Interviewer: Which surface of the target, an MmcQ/YjbR family DNA-binding protein from Rhizobiaceae, does this minibinder cover?

The target sequence: MRTEDLEKRALGLPGAVESAHFGKRDFRVGNRIFMSLPEAGRAVVKFTPDQQKLFLETEPGVCAAVPGGWGLKGWTSVYFADADEDIIGHVMDTAWRNVAPKTLIKTTAGD

The starting binder: QPKKISEEALDAFEDQIVEAFEQKVEEEMKENPNISEEEIEELGREAFERIVEENGYTPDSFDKEDSDEFIEEFAMLYMMSR

Backbone model:
Amino acid sequence: MRTEDLEKRALGLPGAVESAHFGKRDFRVGNRIFMSLPEAGRAVVKFTPDQQKLFLETEPGVCAAVPGGWGLKGWTSVYFADADEDIIGHVMDTAWRNVAPKTLIKTTAGD
Amino acid sequence: QPKKISEEALDAFEDQIVEAFEQKVEEEMKENPNISEEEIEELGREAFERIVEENGYTPDSFDKEDSDEFIEEFAMLYMMSR
């Protein structure tokens, strides 16, 4: 999956906007980051620990915990270059739902 | 009850907090190049509190879970972006 395809999918999520801090791009909803791009070929998202455990077990070639204590809190590296687009879509949807405003989630789910 | 950080308040302060945090971490790393994640987050907490107070709020008026998540987020991004 190319970086431009990743960006297009991220910006297709409801309320998603692109921003940057520290010279690196990130993607936000409700001004909360759901995905960052610290380097080429690697994204970072935050999962709950239970979500992270599931993705690490099912997608070990795509997802890896960030080193140290941040990884223990659910911060997860996503190696998207050789990953299936459906897997990356699942990763983004999960991360987006974790931070999206509740009103936006309800509208998307069809109140 | 403590207020949840609103998107508008967070937008107004975020750049100031991030700038203050970056400066504090850079100064600290001159003396402590092996700074820990916990120390980085503490510097983030200090930056948050200073800027919030300078803008006329008390840090206790914000939901602690929301401010903790906000600080963790930009602390992690700073270290991953170096």

Designer: It covers several strands with neighbouring loops and a helix, where the target's Phe22, Trp70 and Trp75 lie among basic residues such as Arg28, Arg32 and Lys46. Every structure and effect I describe is computed, not measured.

Interviewer: Is E72Y/L77W, in the binder's third helix, predicted to be favourable for binding?

Designer: Strongly unfavourable, the prediction says. Glu72 forms salt bridges with the target's Lys46 and Lys73, and Leu77 rests against its Phe22. Lost charge or added bulk could be responsible, but the variant has no reliable placement. The starting design remains the reference, our best so far.

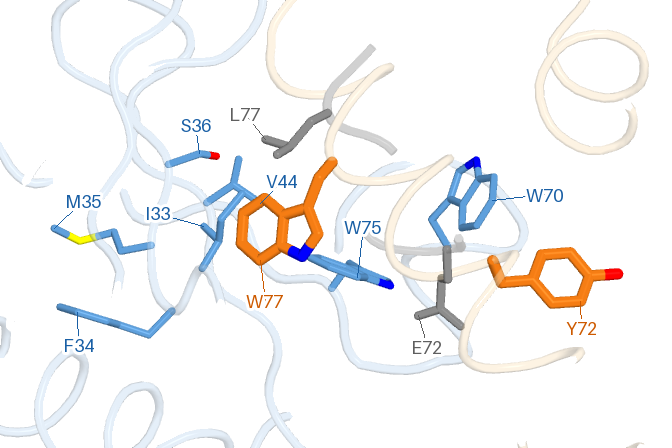
E72Y/L77W near the target's Ile33, Trp70 and Trp75, with old side chains gray, new ones orange and target residues blue. Throughout, dashed lines are the polar contacts of just the one model drawn; the text goes by what most predictions agree on, which may be fewer bonds.

Interviewer: Does D60E/M76F improve complementarity?

Designer: Yes, predicted binding improves, and this becomes the reference. Loop position 60 makes no lasting contact either way. In the third helix, Phe76 keeps methionine's contacts with the target's Val44, Trp70 and Trp75 and adds Val66, which the binder's Met80 gives up. The ring plausibly fills this hydrophobic hollow better.

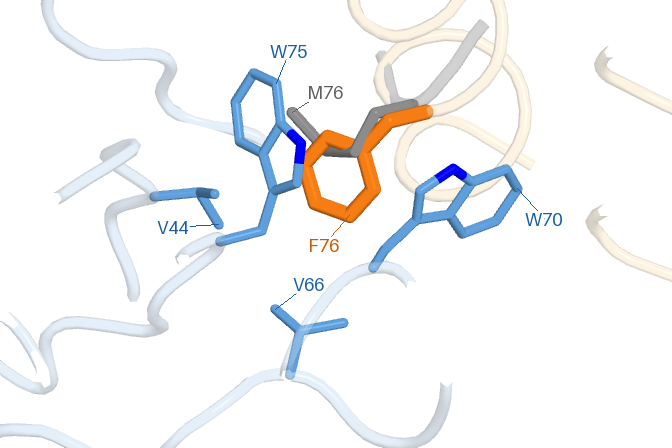
M76F among the target's Val44, Val66, Trp70 and Trp75.

Interviewer: What would you expect from K24L/E37D/F70A/R82Q?

Designer: I would expect weaker binding, so the reference stays. In the second helix, the shorter Asp37 still meets the target's Trp70 but loses glutamate's backbone hydrogen bond to its Gly69. The other sites have no persistent target contact, though removing the binder's Phe70 might loosen its own fold.

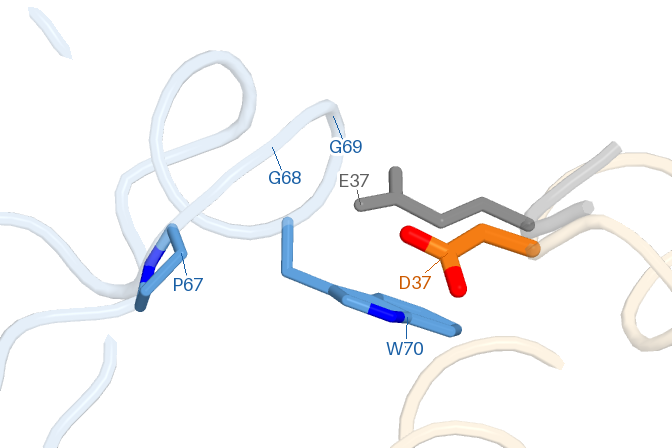
E37D beside the target's Gly69 and Trp70.

Interviewer: How would E7K/E69N/Y78W/M80I fare?

Designer: Likely better than the reference, which it replaces. Lys7, in the first helix, gains a hydrogen bond to the target's Gly30 backbone, and both it and Asn69 now touch the target's Arg32. In the third helix, Trp78 keeps tyrosine's contact with target Phe22, while Ile80 sits more firmly against target Pro38. The binder's Glu73 also gains a salt bridge to Arg32. No single substitution can take the credit.

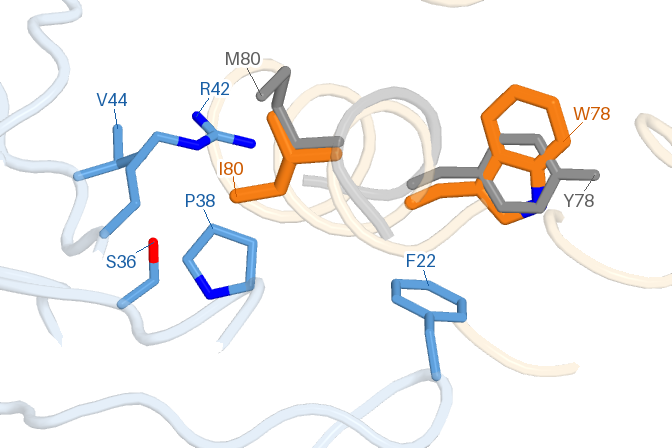
Y78W and M80I near the target's Phe22 and Pro38.

Interviewer: Does D11S/E73Q/F74I/L77K damage the interface?

Designer: Yes, predicted binding suffers, and it is dropped. Lys77 gains a salt bridge to the target's Asp26, but neutral Gln73 loses the one to its Arg32, and Ser11 loses aspartate's hydrogen bond to its Asn31. Position 74 only grazes the target either way. The new charge pair apparently cannot offset the losses.

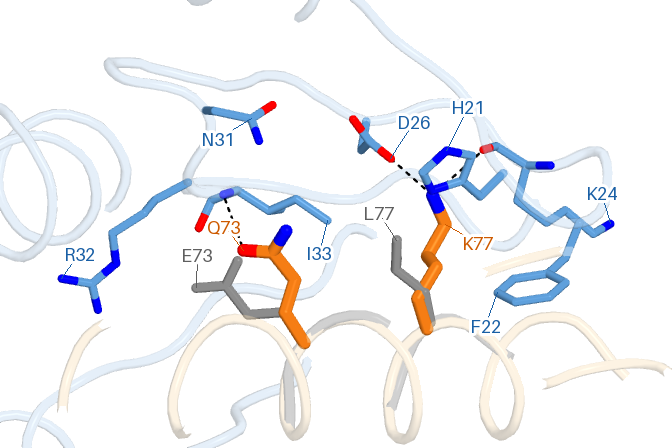
E73Q and L77K near the target's Asp26, Arg32 and Ile33.

Interviewer: Is E14S/E73Y/F76I/L77K predicted to bind more weakly or more strongly?

Designer: Much more weakly, in the prediction, so the reference stands. Ser14, in the first helix, and Tyr73 give up salt bridges to the target's Arg28 and Arg32 respectively. Ile76 no longer reaches its Val44 and Val66. Lys77 again pairs with target Asp26, but leaves Phe22 and Ile33.

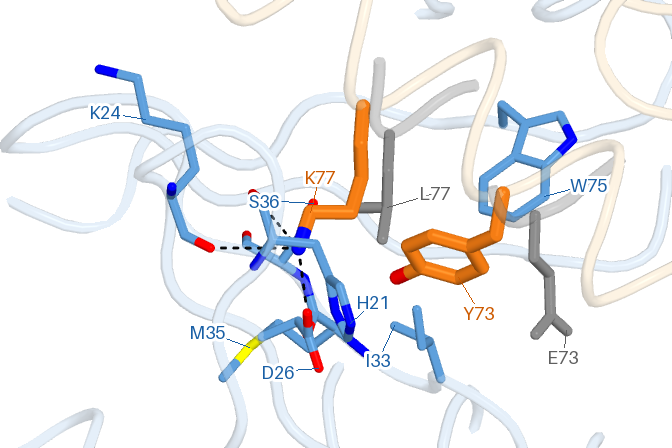
E73Y and L77K near the target's Asp26, Ile33 and Trp75.

Interviewer: Is E37D/E41M favourable or unfavourable?

Designer: Favourable in the prediction, and it becomes the reference. Met41, in the second helix, trades glutamate's hydrogen bond to the target's Trp70 and salt bridge to its Lys73 for nonpolar contact with Trp70. Asp37 hydrogen-bonds to that tryptophan, giving up glutamate's backbone bonds. Methionine may suit the broad ring, though its effect is not isolated.

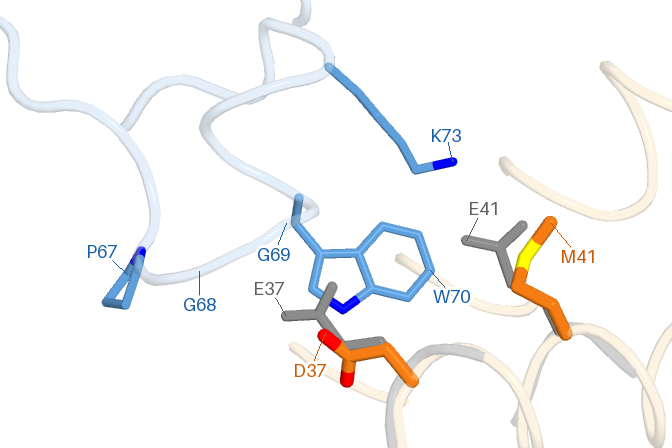
E37D/E41M beside the target's Trp70 and Lys73.

Interviewer: Does E73K/F76Y make a better fit?

Designer: No, predicted binding worsens sharply, and it is discarded. With no dependable pose, I can only infer why: lysine puts positive charge where Glu73 pairs with the target's Arg32, and tyrosine brings a hydroxyl into a hydrophobic hollow.

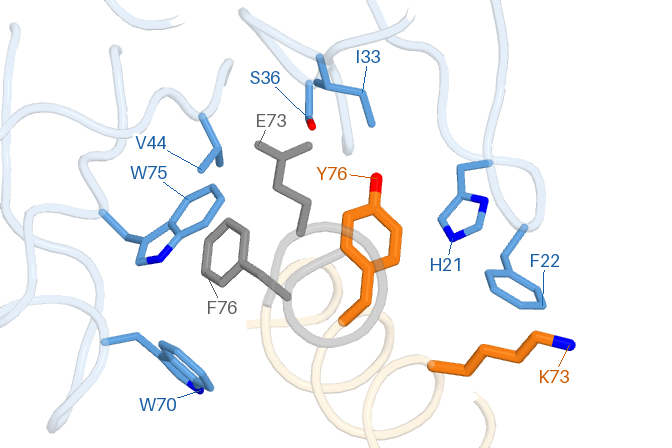
E73K/F76Y near the target's Ile33, Val44 and Trp75.

Interviewer: What should I expect from D11H/D37E?

Designer: Expect roughly unchanged binding, so the reference stays. His11 still touches the target's Asn31 but loses the hydrogen bond, while Glu37 regains backbone bonds to its Gly69 and Trp70. The effects may cancel, or both may be small.

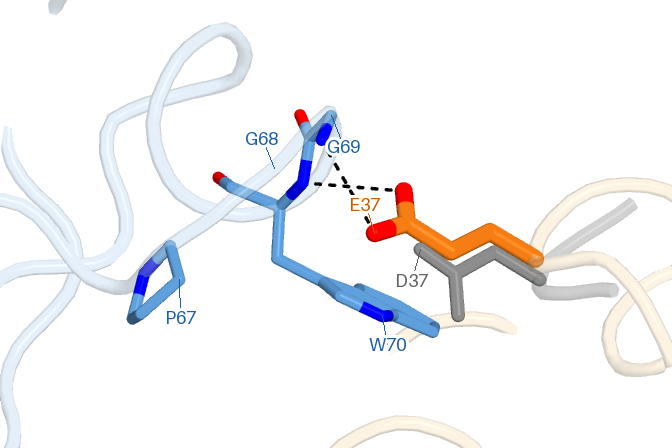
D37E beside the target's Gly69 and Trp70.

Interviewer: How would D37T/M41K compare?

Designer: Likely far worse than the reference, which stays. Both new residues touch the target's Trp70, but Thr37 loses the hydrogen bond, and Lys41 lies close to the target's Lys73, where like charges probably repel.

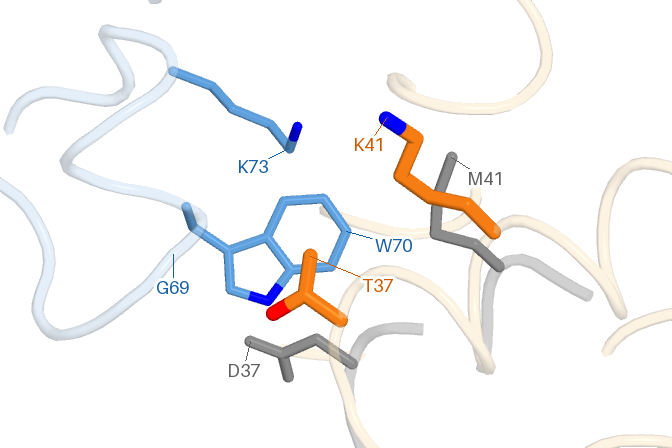
D37T/M41K near the target's Trp70 and Lys73.

Interviewer: Does E14Q/D15G/D37T/L77Y harm the interface?

Designer: Yes, modelled binding suffers badly, and it is set aside. No trustworthy pose emerges. Gln14 lacks the charge that pairs with the target's Arg28, glycine may destabilise the first helix, and Thr37 again replaces a partner of target Trp70. Tyrosine may also crowd Leu77's niche among the target's His21, Phe22, Asp26 and Ile33.

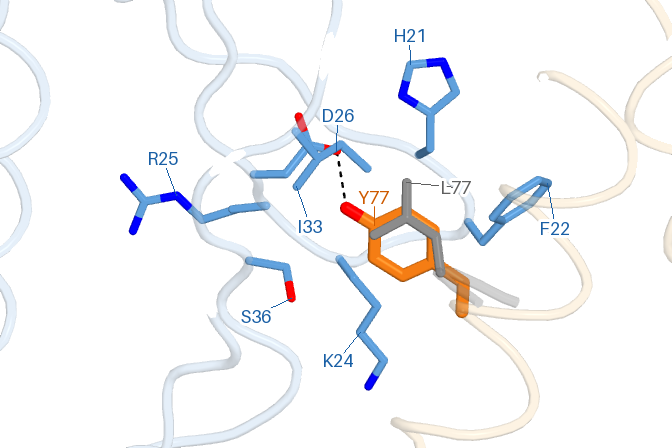
L77Y near the target's His21, Phe22, Asp26 and Ile33.

Interviewer: Would K7I/E72K be expected to bind more weakly or more strongly?

Designer: Far more weakly, the prediction says, so nothing carries forward. Its placement is uncertain, but isoleucine cannot make Lys7's side-chain hydrogen bond to the target's Gly30, and Lys72 would put positive charge beside the target's Lys46, replacing a salt bridge.

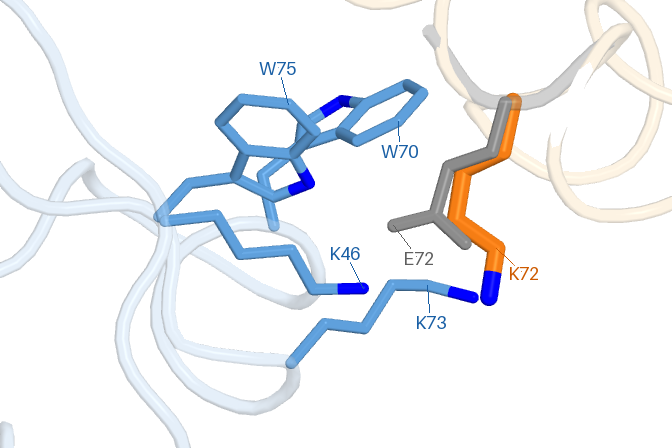
E72K near the target's Lys46, Lys73 and Trp75, with the variant laid onto the earlier design's pose.

Interviewer: Is E72I/F76L/W78L/S81F favourable?

Designer: It is predicted to be very unfavourable, and the reference holds. The model cannot place it convincingly. Ile72 cannot supply glutamate's bonds to the target's Lys46 and Trp75, and the leucines remove rings from beside its Trp70 and Phe22. Phe81 adds bulk where serine only brushes the target.

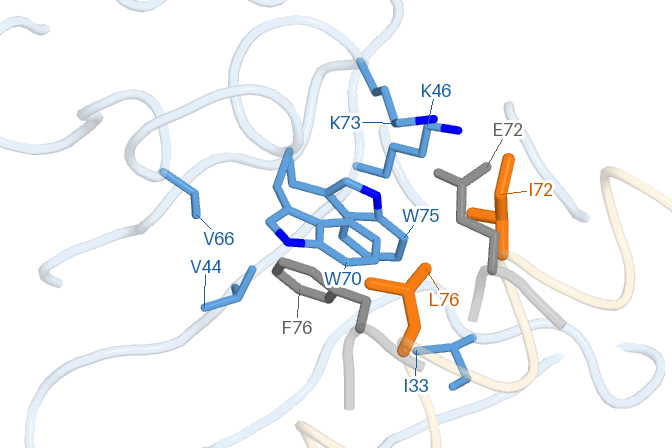
E72I and F76L near the target's Lys46, Trp70 and Trp75, with the variant laid onto the earlier design's pose.

Interviewer: Does K7L/L77V improve complementarity?

Designer: No, computed binding worsens greatly, so it is dropped. Leu7 loses the hydrogen bond to the target's Gly30 and scarcely reaches its Arg32. Val77 keeps the target's His21 and Phe22 but loses Asp26 and Ile33, suggesting it is too short.

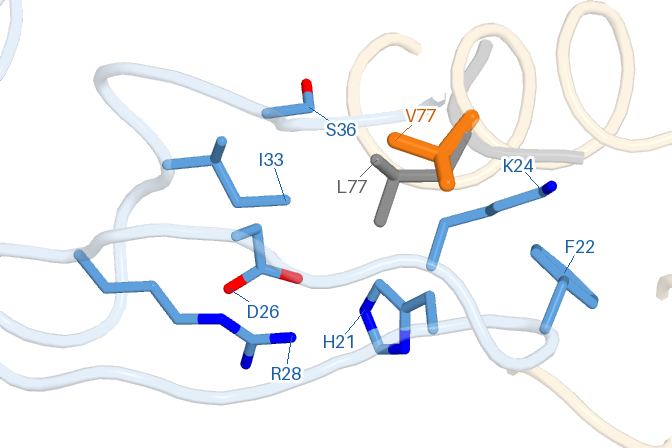
L77V among the target's His21, Phe22, Asp26 and Ile33.

Interviewer: What would you expect with F76Q/S81L?

Designer: Expect much weaker binding, leaving the reference in place. There is no credible pose to inspect, but replacing Phe76 with a polar amide plausibly suits the target's valines and tryptophans poorly. Leu81's part, at the edge of the interface, is unclear.

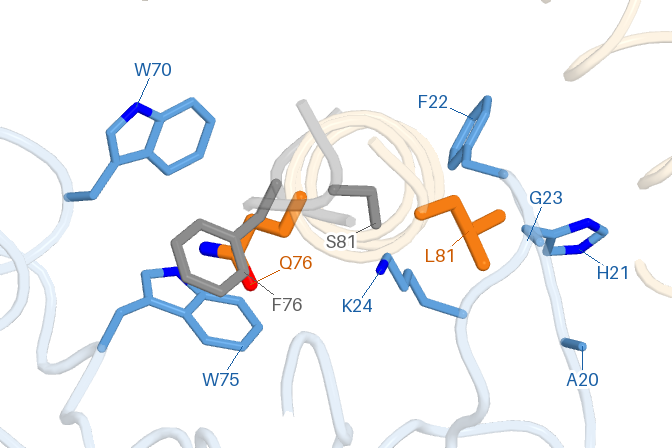
F76Q/S81L near the target's Phe22, Trp70 and Trp75, with the variant laid onto the earlier design's pose.

Interviewer: How would E14N/E72R/E73D/F76M fare?

Designer: Likely far below the reference, so it is not kept. Its pose is unresolved. The glutamates that pair with the target's Arg28, Lys46 and Arg32 become neutral, positive and shorter respectively, and the ring at 76 goes too, so the blame cannot be apportioned.

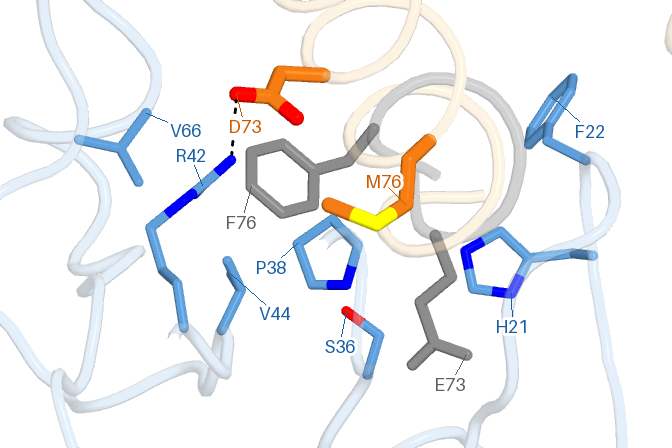
E73D and F76M, with the target's Phe22, Ser36, Val44 and Val66.

Interviewer: Does V18A/E73A damage the interface?

Designer: Yes, predicted binding suffers heavily, and the reference stays. Ala18, in the first helix, keeps the target's Phe22 but loses its His21. Ala73 retains only target Trp75, losing the salt bridge to Arg32 and the hydrogen bond to Ile33's backbone. The binder's Asp66 picks up Arg32, apparently without making up the difference.

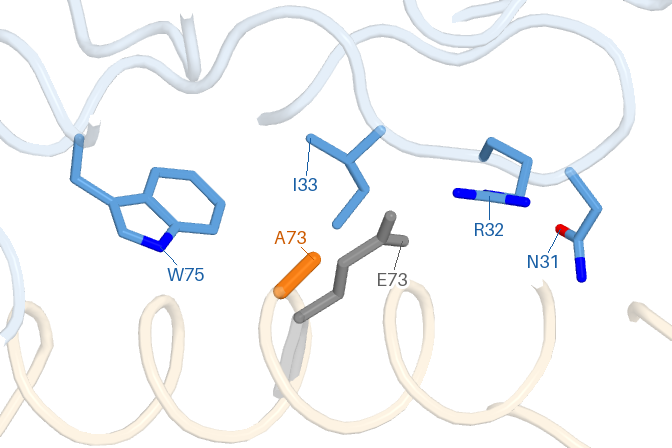
E73A near the target's Arg32, Ile33 and Trp75.

Interviewer: Which design is best overall?

Designer: The one carrying E7K/E37D/E41M/D60E/E69N/M76F/Y78W/M80I. It is predicted to bind far better than the start, with a confidently modelled interface.

Its sequence: QPKKISKEALDAFEDQIVEAFEQKVEEEMKENPNISDEEIMELGREAFERIVEENGYTPESFDKEDSDNFIEEFAFLWMISR

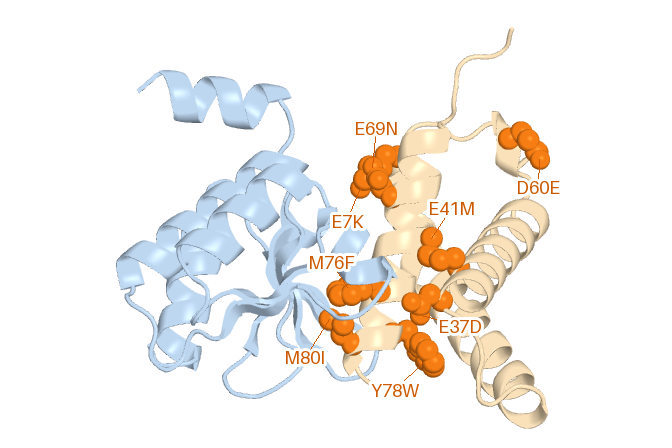
The final complex, with the target pale blue, the binder pale orange and side chains that differ from the start as orange spheres.

Interviewer: What does this target want from a binder?

Designer: The predictions favour a hydrophobic centre ringed by acids, although substitutions come in groups, so individual roles are inferred. In the third helix, they favour Phe76 in the hollow formed by the target's Val44, Val66, Trp70 and Trp75, with Leu77 and Trp78 against its Phe22 and Ile80 against its Pro38. Glutamates at binder positions 14, 72 and 73 meet the target's Arg28, Lys46 and Arg32.

Around that centre, they favour the binder's Lys7 reaching the target's Gly30 backbone, Val18 against its His21 and Phe22, and Met41 with either acid at 37 against its Trp70. They disfavour variants that neutralise or reverse those glutamates, put lysine at 41, place smaller or more polar residues at 76, or swap Leu77 for something shorter, bulkier or charged.